Target: the CD-NTase-associated protein 12/Pycsar effector protein TIR domain-containing protein from a Verrucomicrobiota bacterium.

Target sequence: MLPRLNNRGSSRPASNAVFVNCPFDPEYKPIFDAVVFAVHRCGFLVRCAMEDSDSNVVRIEKIMQMIGESDLGIHDLSRVDTQGSLPRFNMPFELGLFIGAQRYGSKRQRRKRCLILSGEPHQYQRVISDIAGQDVDSHLGKPEEAVRAVRQFLVQHAPRGARLPGRDRILEDYGHFQRLLPGLLEVAGQDRESLTFLEFRGYVRDVVARQALIIG

Starting binder: QSLKDFIDELDDDDDDDEDSIWKKIKELYDYVNKIDNHHDHHGHHGDDGFELMFKMIELVADLMAKLFKNS

Structure prediction before any mutation:
């Protein structure tokens, strides 16, 4: 049975999911963690390949399912055109799936919007001209710049009346989360290096929820 | 020369029934994962990455377009 990108029957967006398509290596991890926090701090939910990571290769059907369930996408292409390192092509592949659904899918799928991230501002200028209509930004290899770009993107697609925190507030709250996390892990008998993505996302969601209650 | 040849071969195939389109998507996905894991690297050419990225995105989007036309 072929999987289908199908959310037919929905008369309005029912999903706050953001599909995050990016590197997962340790060098990228500071950016990844900050992006996950920023997305959740803005009231959205991260979906990514690491959800189904018993390790190996995530099945294409699962990738397509996550794309189909996500109205927003964040695609980091910084590892394709690198000097001195091996290029990665799984991120362009997944972007193609997302754009295909965005342009040619069902009515719900055509509402999809995505952010394309690069390392440098001019790095993908030709891709931008060929994929007109996509938001493009850069992170310069810095978590704080990735947070800025992500927040700018999400504010354009937040529900009417929603007030998203600014960049500096998100970074302040992320710093607080980073200071809390070791204690949370110790209570649970866990360590940071073996923490799964789903466990990490759970802690992010828990801390963000606490921050919302305190503000009240 | 292998990723470029693979993309060109898939691009030239105009069989567009749903099973064939899905097979092309799966084969390309499997191939991309194979080369990204440093198991099999063909054509170490820094200048090719940008062009292959663009071609990959377009091919995959076109395969998705065909898949949706059949649904």
């Amino acid at each position: 049975m072929l999987p289908r990108l199908n959310n037919r029957g929905s008369s309005r967006p029912a999903s706050n999911a953001v599909f995050v398509n990016c590197p997962f290596d340790p060098e990228y991890k500071p950016i990844f963690d900050a992006v996950v926090f920023a997305v959740h701090r803005c009231g959205f939910l991260v979906r990514c390949a690491m959800e189904d990571s018993d390790s190996n290769v995530v099945r294409i059907e699962k990738i397509m399912q996550m794309i189909g369930e996500s109205d927003l996408g964040i695609h980091d292409l910084s590892r394709v055109d690198t000097q001195g390192s091996l290029p990665r092509f799984n991120m362009p592949f997944e972007l193609g799936l997302f754009i295909g659904a965005q342009r040619y899918g069902s009515k719900r799928q055509r509402r999809k919007r995505c952010l394309i991230l690069s390392g440098e501002p001019h790095q993908y200028q030709r891709v931008i001209s060929d994929i007109a209509g996509q938001d493009v930004d850069s992170h310069l290899g810095k978590p704080e710049e990735a947070v800025r770009a992500v927040r700018q993107f999400l504010v354009q697609h937040a529900p009417r009346g929603a007030r998203l925190p600014g960049r500096d507030r998100i970074l302040e709250d992320y710093g607080h989360f980073q200071r809390l996390l070791p204690g949370l892990l110790e209570v649970a008998g866990q360590d940071r290096e073996s923490l799964t993505f789903l466990e990490f996302r759970g802690y992010v969601r828990d801390v963000v929820a606490r921050q919302a209650l305190i503000i009240g | 020369q292998s990723l470029k040849d693979f993309i060109d071969e898939l691009d030239d195939d105009d069989d567009d029934d749903e099973d064939s389109i899905w097979k092309k998507i799966k084969e390309l996905y499997d191939y991309v994962n194979k080369i990204d894991n440093h198991h099999d690297h063909h054509g170490h050419h820094g200048d090719d990455g940008f062009e292959l990225m663009f071609k990959m995105i377009e091919l995959v989007a076109d395969l998705m377009a065909k898949l949706f036309k059949n649904s």

All structures and binding outcomes here are computed predictions, not measurements.

Trial 1 is I25A+N33G+F50A+A65Q. Predicted standing: far below the starting design. Binder A50 gains contact with target Y124 and binder Q65 stays against target Y104, but the unmutated binder Y29 loses target V57 and V58. The trimmed side chains made little contact before, so the size of the loss is hard to explain. The starting design remains the best design so far.

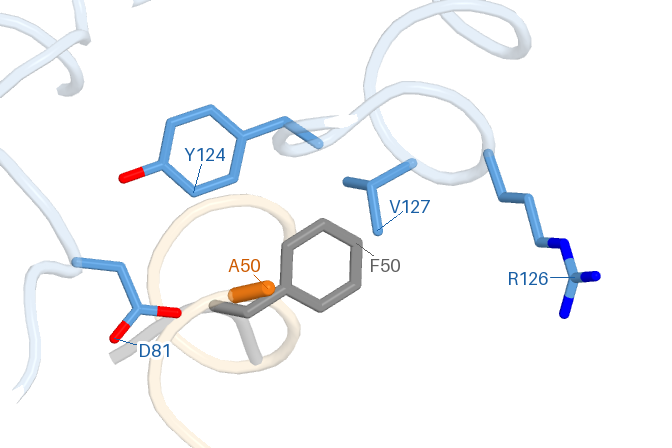
F50A near target D81, Y124 and V127, with the old side chain gray, the new one orange and target residues blue. Each close-up shows one of several predicted models, with close polar atoms joined by dashes; the text counts only contacts that most of the models share.

Trial 2, H44F+F50L+F54D, leaves predicted binding about the same. In the binder's loop, F44 reaches target P87 and F89, while binder L50 settles against target D81 and V127. Binder D54 hydrogen-bonds to target S129 but sits near the like-charged D130, which may offset the gains. The set is dropped.

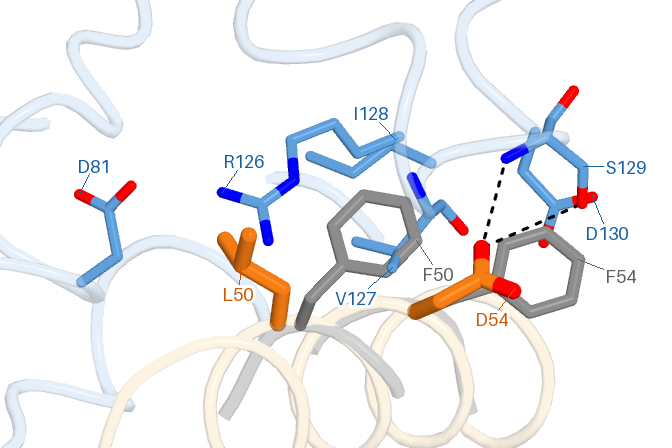
F54D and F50L near target D81, V127, S129 and D130.

After trial 3, D36A+M56L+S71Q, the binder is expected to roughly match the best design so far in affinity. Alanine at binder 36 gives up a salt bridge to target R88 and hydrogen bonds to the F89 and N90 backbone. Binder L56 loses target P92, and binder Q71 bonds to the target's P3 backbone. The polar contacts of D36 appear dispensable, unless the other changes compensate. Nothing is kept.

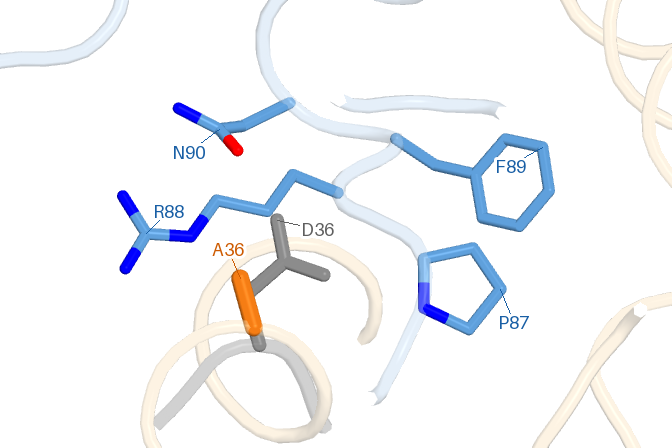
D36A near target R88, F89 and N90.

Trial 4 is E18T+D36N+F50L. Predicted standing: level with the best design so far. The neutral binder N36 cannot form the salt bridge to target R88, but still hydrogen-bonds to F89 and N90. Binder T18 keeps target L2, and binder L50 lies against target D81 and Y124. Again the salt bridge seems to matter little. The starting design stays.

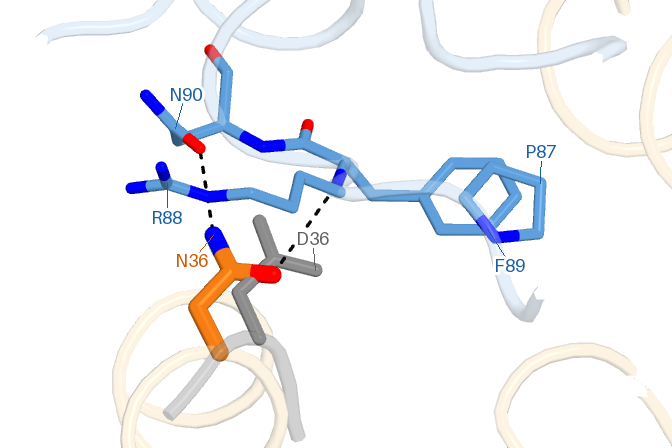
D36N near target R88, F89 and N90.

The bottom line on trial 5, E18R+Y29E+V32L+M64E, is much poorer predicted binding. Binder E29 trades target V57 and V58 for a salt bridge to R59, and binder R18 bonds to the target's P3 backbone. Binder L32 shifts from target N90 toward F93, and binder D36 loses its backbone hydrogen bonds. Binder E64 puts a carboxylate against the target's nonpolar M64, L97, G100 and A101. Burying that charge is plausibly costly, though it is not tested alone. The set is discarded.

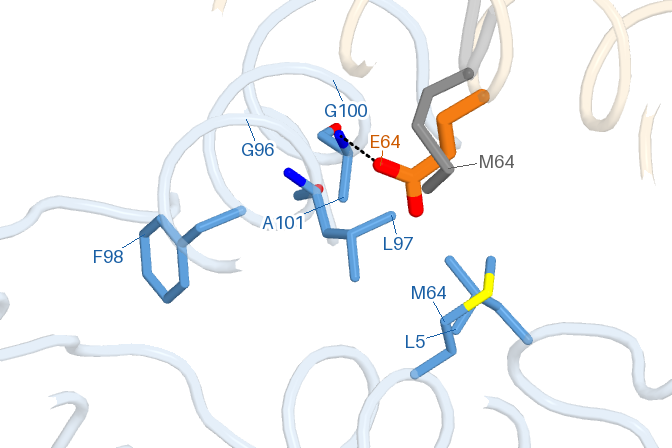
M64E near target M64, L97, G100 and A101.

After trial 6, L28T+D36E+F54M+M64R, modelled affinity is on a par with the best design so far. Binder T28 still meets target F93, binder E36 keeps the bridge to target R88, and binder M54 moves from target D130 to V127 and I131. Binder R64 retains target M64, L97 and G100. Arginine's long aliphatic stem may stand in for methionine while its charge stays exposed, which is harder for the shorter glutamate. None is carried forward.

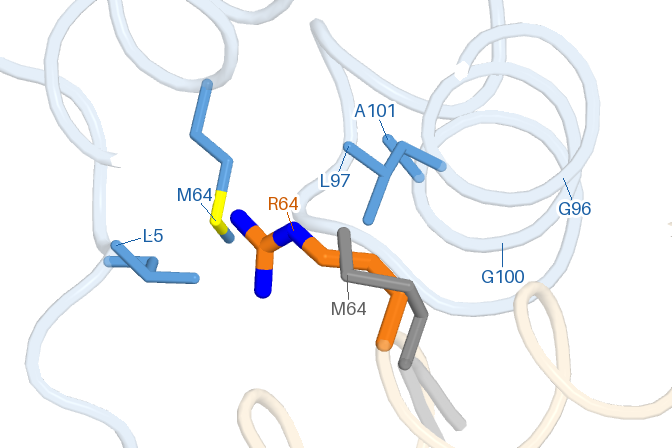
M64R near target M64, L97 and G100.

Trial 7 is D19T+I35A+F54Q. Predicted standing: about equal to the best design so far. Binder positions 19 and 35 make little or no contact before or after. Binder Q54 touches target V127 and hydrogen-bonds to D130, suggesting that this site accepts polar as well as nonpolar side chains. The starting design stays.

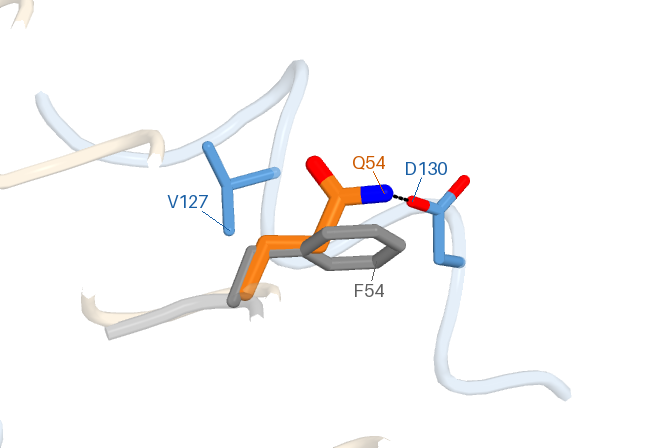
F54Q near target V127 and D130.

Trial 8, Y29D+G49A+A61I+S71Q, improves predicted binding. Binder A61 only grazed the target helix, whereas I61 rests against its G96, I99 and Y104, plausibly filling a nonpolar gap. Binder D29 gives up target V57 and V58, keeps I60 and F93, and forms a salt bridge with R59. Binder A49 and Q71 make only glancing contact. Positions 61 and 29 are the likelier contributors, though neither is isolated. All four mutations are carried forward as the best design so far.

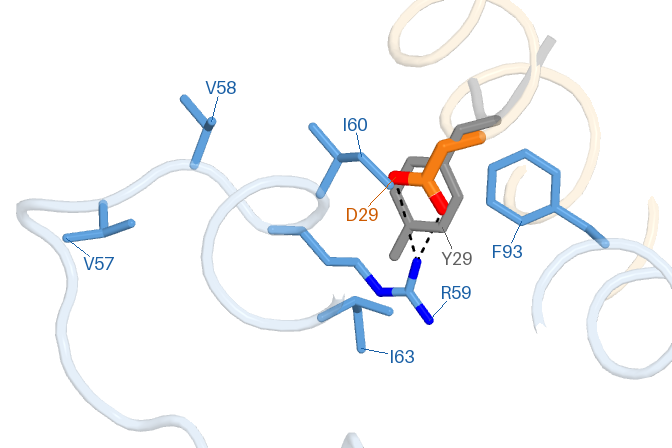
Y29D near target V58, R59, I60 and F93.

After trial 9, D29Y+F50M+I61V+M64I, expected affinity stays near that of the best design so far. Restoring binder Y29 removes the bridge to target R59, which argues against that bridge being essential. Binder V61 still covers target G96, I99 and Y104, so a smaller branched side chain seems sufficient. Binder M50 loses target V80, and binder I64 loses target A101. The trial 8 design stays.

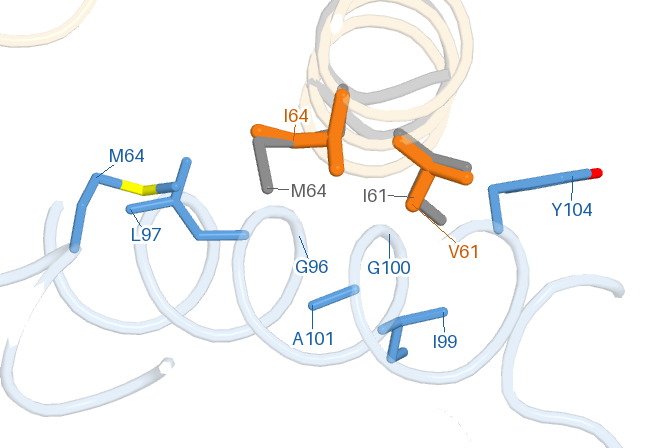
M64I and I61V near target M64, G96, L97, I99 and Y104.

Trial 10 is H44Y+F50R+L52V. Predicted standing: ahead of the best design so far. Binder F50 lay against target V80, D81 and Y124. Arginine there keeps Y124 and adds a salt bridge to D81 and a hydrogen bond to H122, suiting a patch that is both aromatic and acidic. Binder Y44 reaches target F89, where histidine had no lasting contact, and binder V52 keeps that same partner. Either new interaction may contribute. All three mutations join the best design so far.

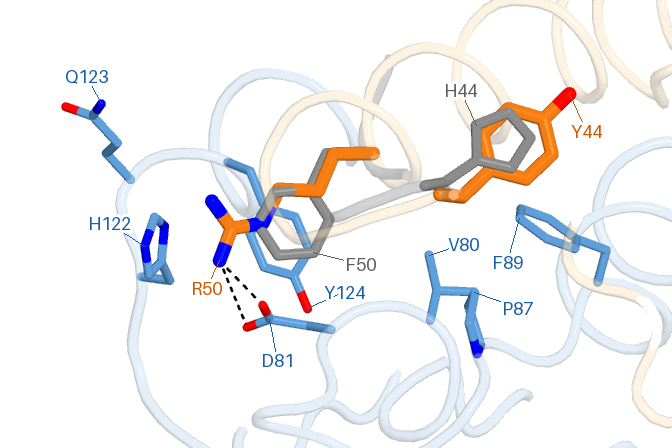
F50R and H44Y near target D81, F89, H122 and Y124.

The bottom line on trial 11, L28F+F54I+M56I+I61Y, is poorer predicted binding. Binder I54 keeps target V127 but loses Y124 and I128. Binder Y61 leaves target G96 and extends toward R103, perhaps too bulky for the space that isoleucine and valine fit. Binder F28 stays on target F93, and binder I56 adds target P92. The set is dropped.

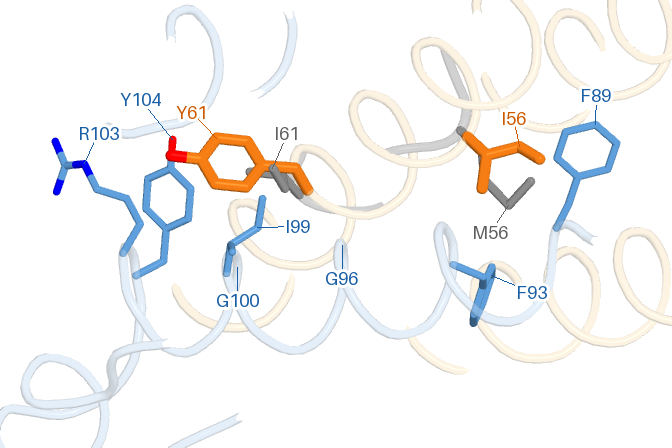
I61Y and M56I near target F89, F93, G96, I99, R103 and Y104.

After trial 12, E18L+M53D+E58D+L67M, the binder is predicted to lose affinity relative to the best design so far. Binder M53 was nestled among target V80, P92, Y124 and I128. Aspartate gains a salt bridge to target R79 and a hydrogen bond to Y124 but loses V80 and I128, probably a poor trade in a nonpolar pocket. Binder L18 forfeits a bridge to target R4, and binder D58 no longer reaches target I131. Binder M67 gains target L2 and M64. Nothing is kept.

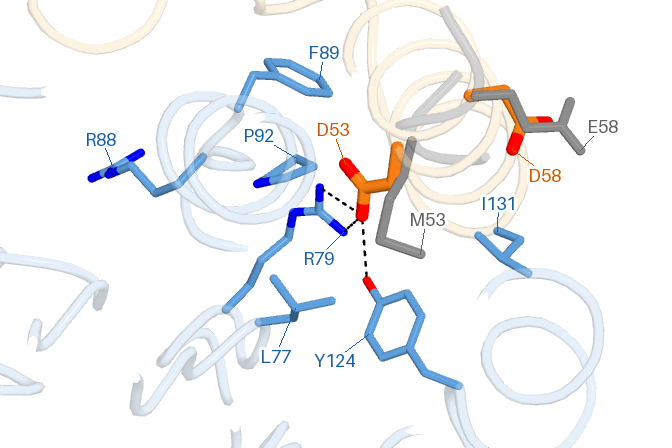
M53D and E58D near target R79, P92, Y124 and I131.

Trial 13 is V32F+N33E+R50Y+F68E. Predicted standing: far behind the best design so far. Binder Y50 stays near target D81 and H122 but loses the salt bridge and hydrogen bond. Binder E68 loses the nonpolar target L5 and A101. Binder F32 adds target F93, yet binder D36 loses its backbone hydrogen bonds, as it did alongside L32, hinting that bulk at 32 disturbs the local fit. Binder E33 gains a bridge to target R59. Several changes could share the blame, and the set is discarded.

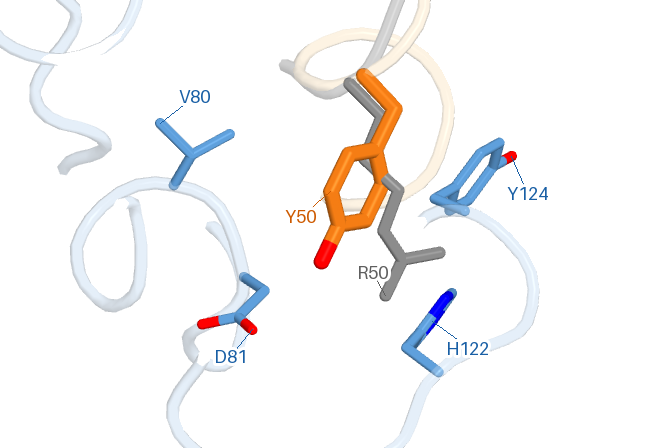
R50Y near target V80, D81, H122 and Y124.

Trial 14, I25L+N33D+D36A, leaves predicted binding essentially unaffected. Binder L25 keeps target I60, binder D33 adds a salt bridge to target R59, and binder A36 sheds its hydrogen bonds to target F89 and N90. These changes may cancel, or each may matter little. The trial 10 design stays.

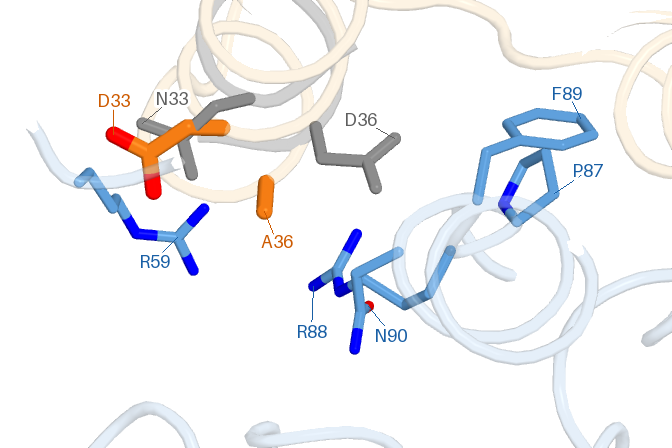
D36A and N33D near target R59, R88, F89 and N90.

After trial 15, L28A+A49E+A65G+F68H, modelled affinity falls below that of the best design so far. Binder H68 bonds to the backbone of target Y104 but loses L5, A101 and G105. Binder G65 only brushes target Y104, and binder I61 loses it too. Binder A28 and E49 keep target F93 and P87, respectively. Thinner packing around target Y104 is a plausible cause, and glycine may also loosen the helix. The set is dropped.

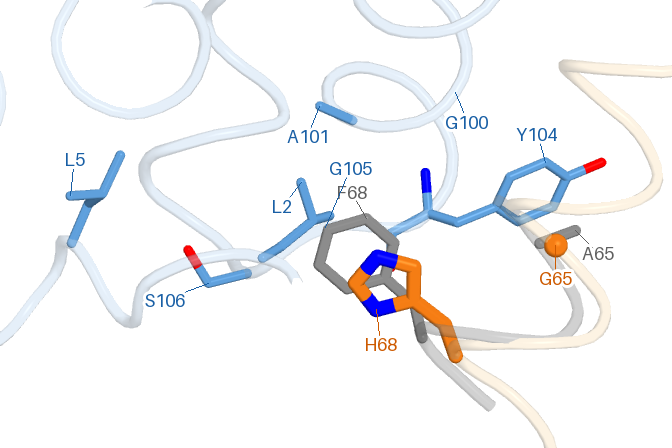
F68H and A65G near target L5, A101, Y104 and G105.

The overall best is the trial 10 design, which carries Y29D+H44Y+G49A+F50R+L52V+A61I+S71Q. Its modelled interface is confident, and it is predicted to bind better than the start.

Final binder: QSLKDFIDELDDDDDDDEDSIWKKIKELDDYVNKIDNHHDHHGYHGDDAREVMFKMIELVIDLMAKLFKNQ

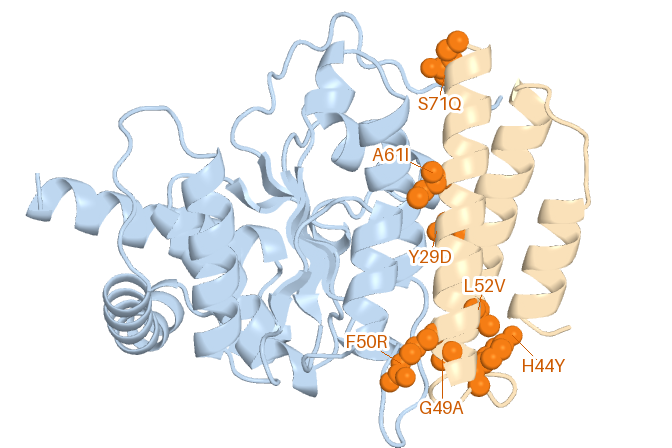
The final complex, with the target pale blue, the binder pale orange and side chains that differ from the start as orange spheres.

For this target, the predictions favor a nonpolar face on the binder's third helix, though every mutation was judged in combination with others. Binder M53 fills the pocket around target P92 and Y124, while binder M56, I57 and V60 cover target F89 through L97. A branched isoleucine or valine at binder 61 suits target G96, I99 and Y104. Binder M64 and F68 continue that face over target L97, A101 and L5, with isoleucine or arginine also tolerated at 64.

At the edges, the predictions favor arginine at binder 50, facing target D81 and H122, together with tyrosine at binder 44 against target F89. On the second helix, binder W22 and a compact V32 supply packing. Salt bridges to target R59 and R88 appear optional, and binder 36 and 54 accept varied side chains.

The changes to avoid, each seen only in sets with poorer predicted binding, are acids at binder 53, 64 or 68, larger side chains at 32, tyrosine at 61, and the loss of F68 or A65. New polar contacts do not appear to repay lost nonpolar packing in the core of this interface.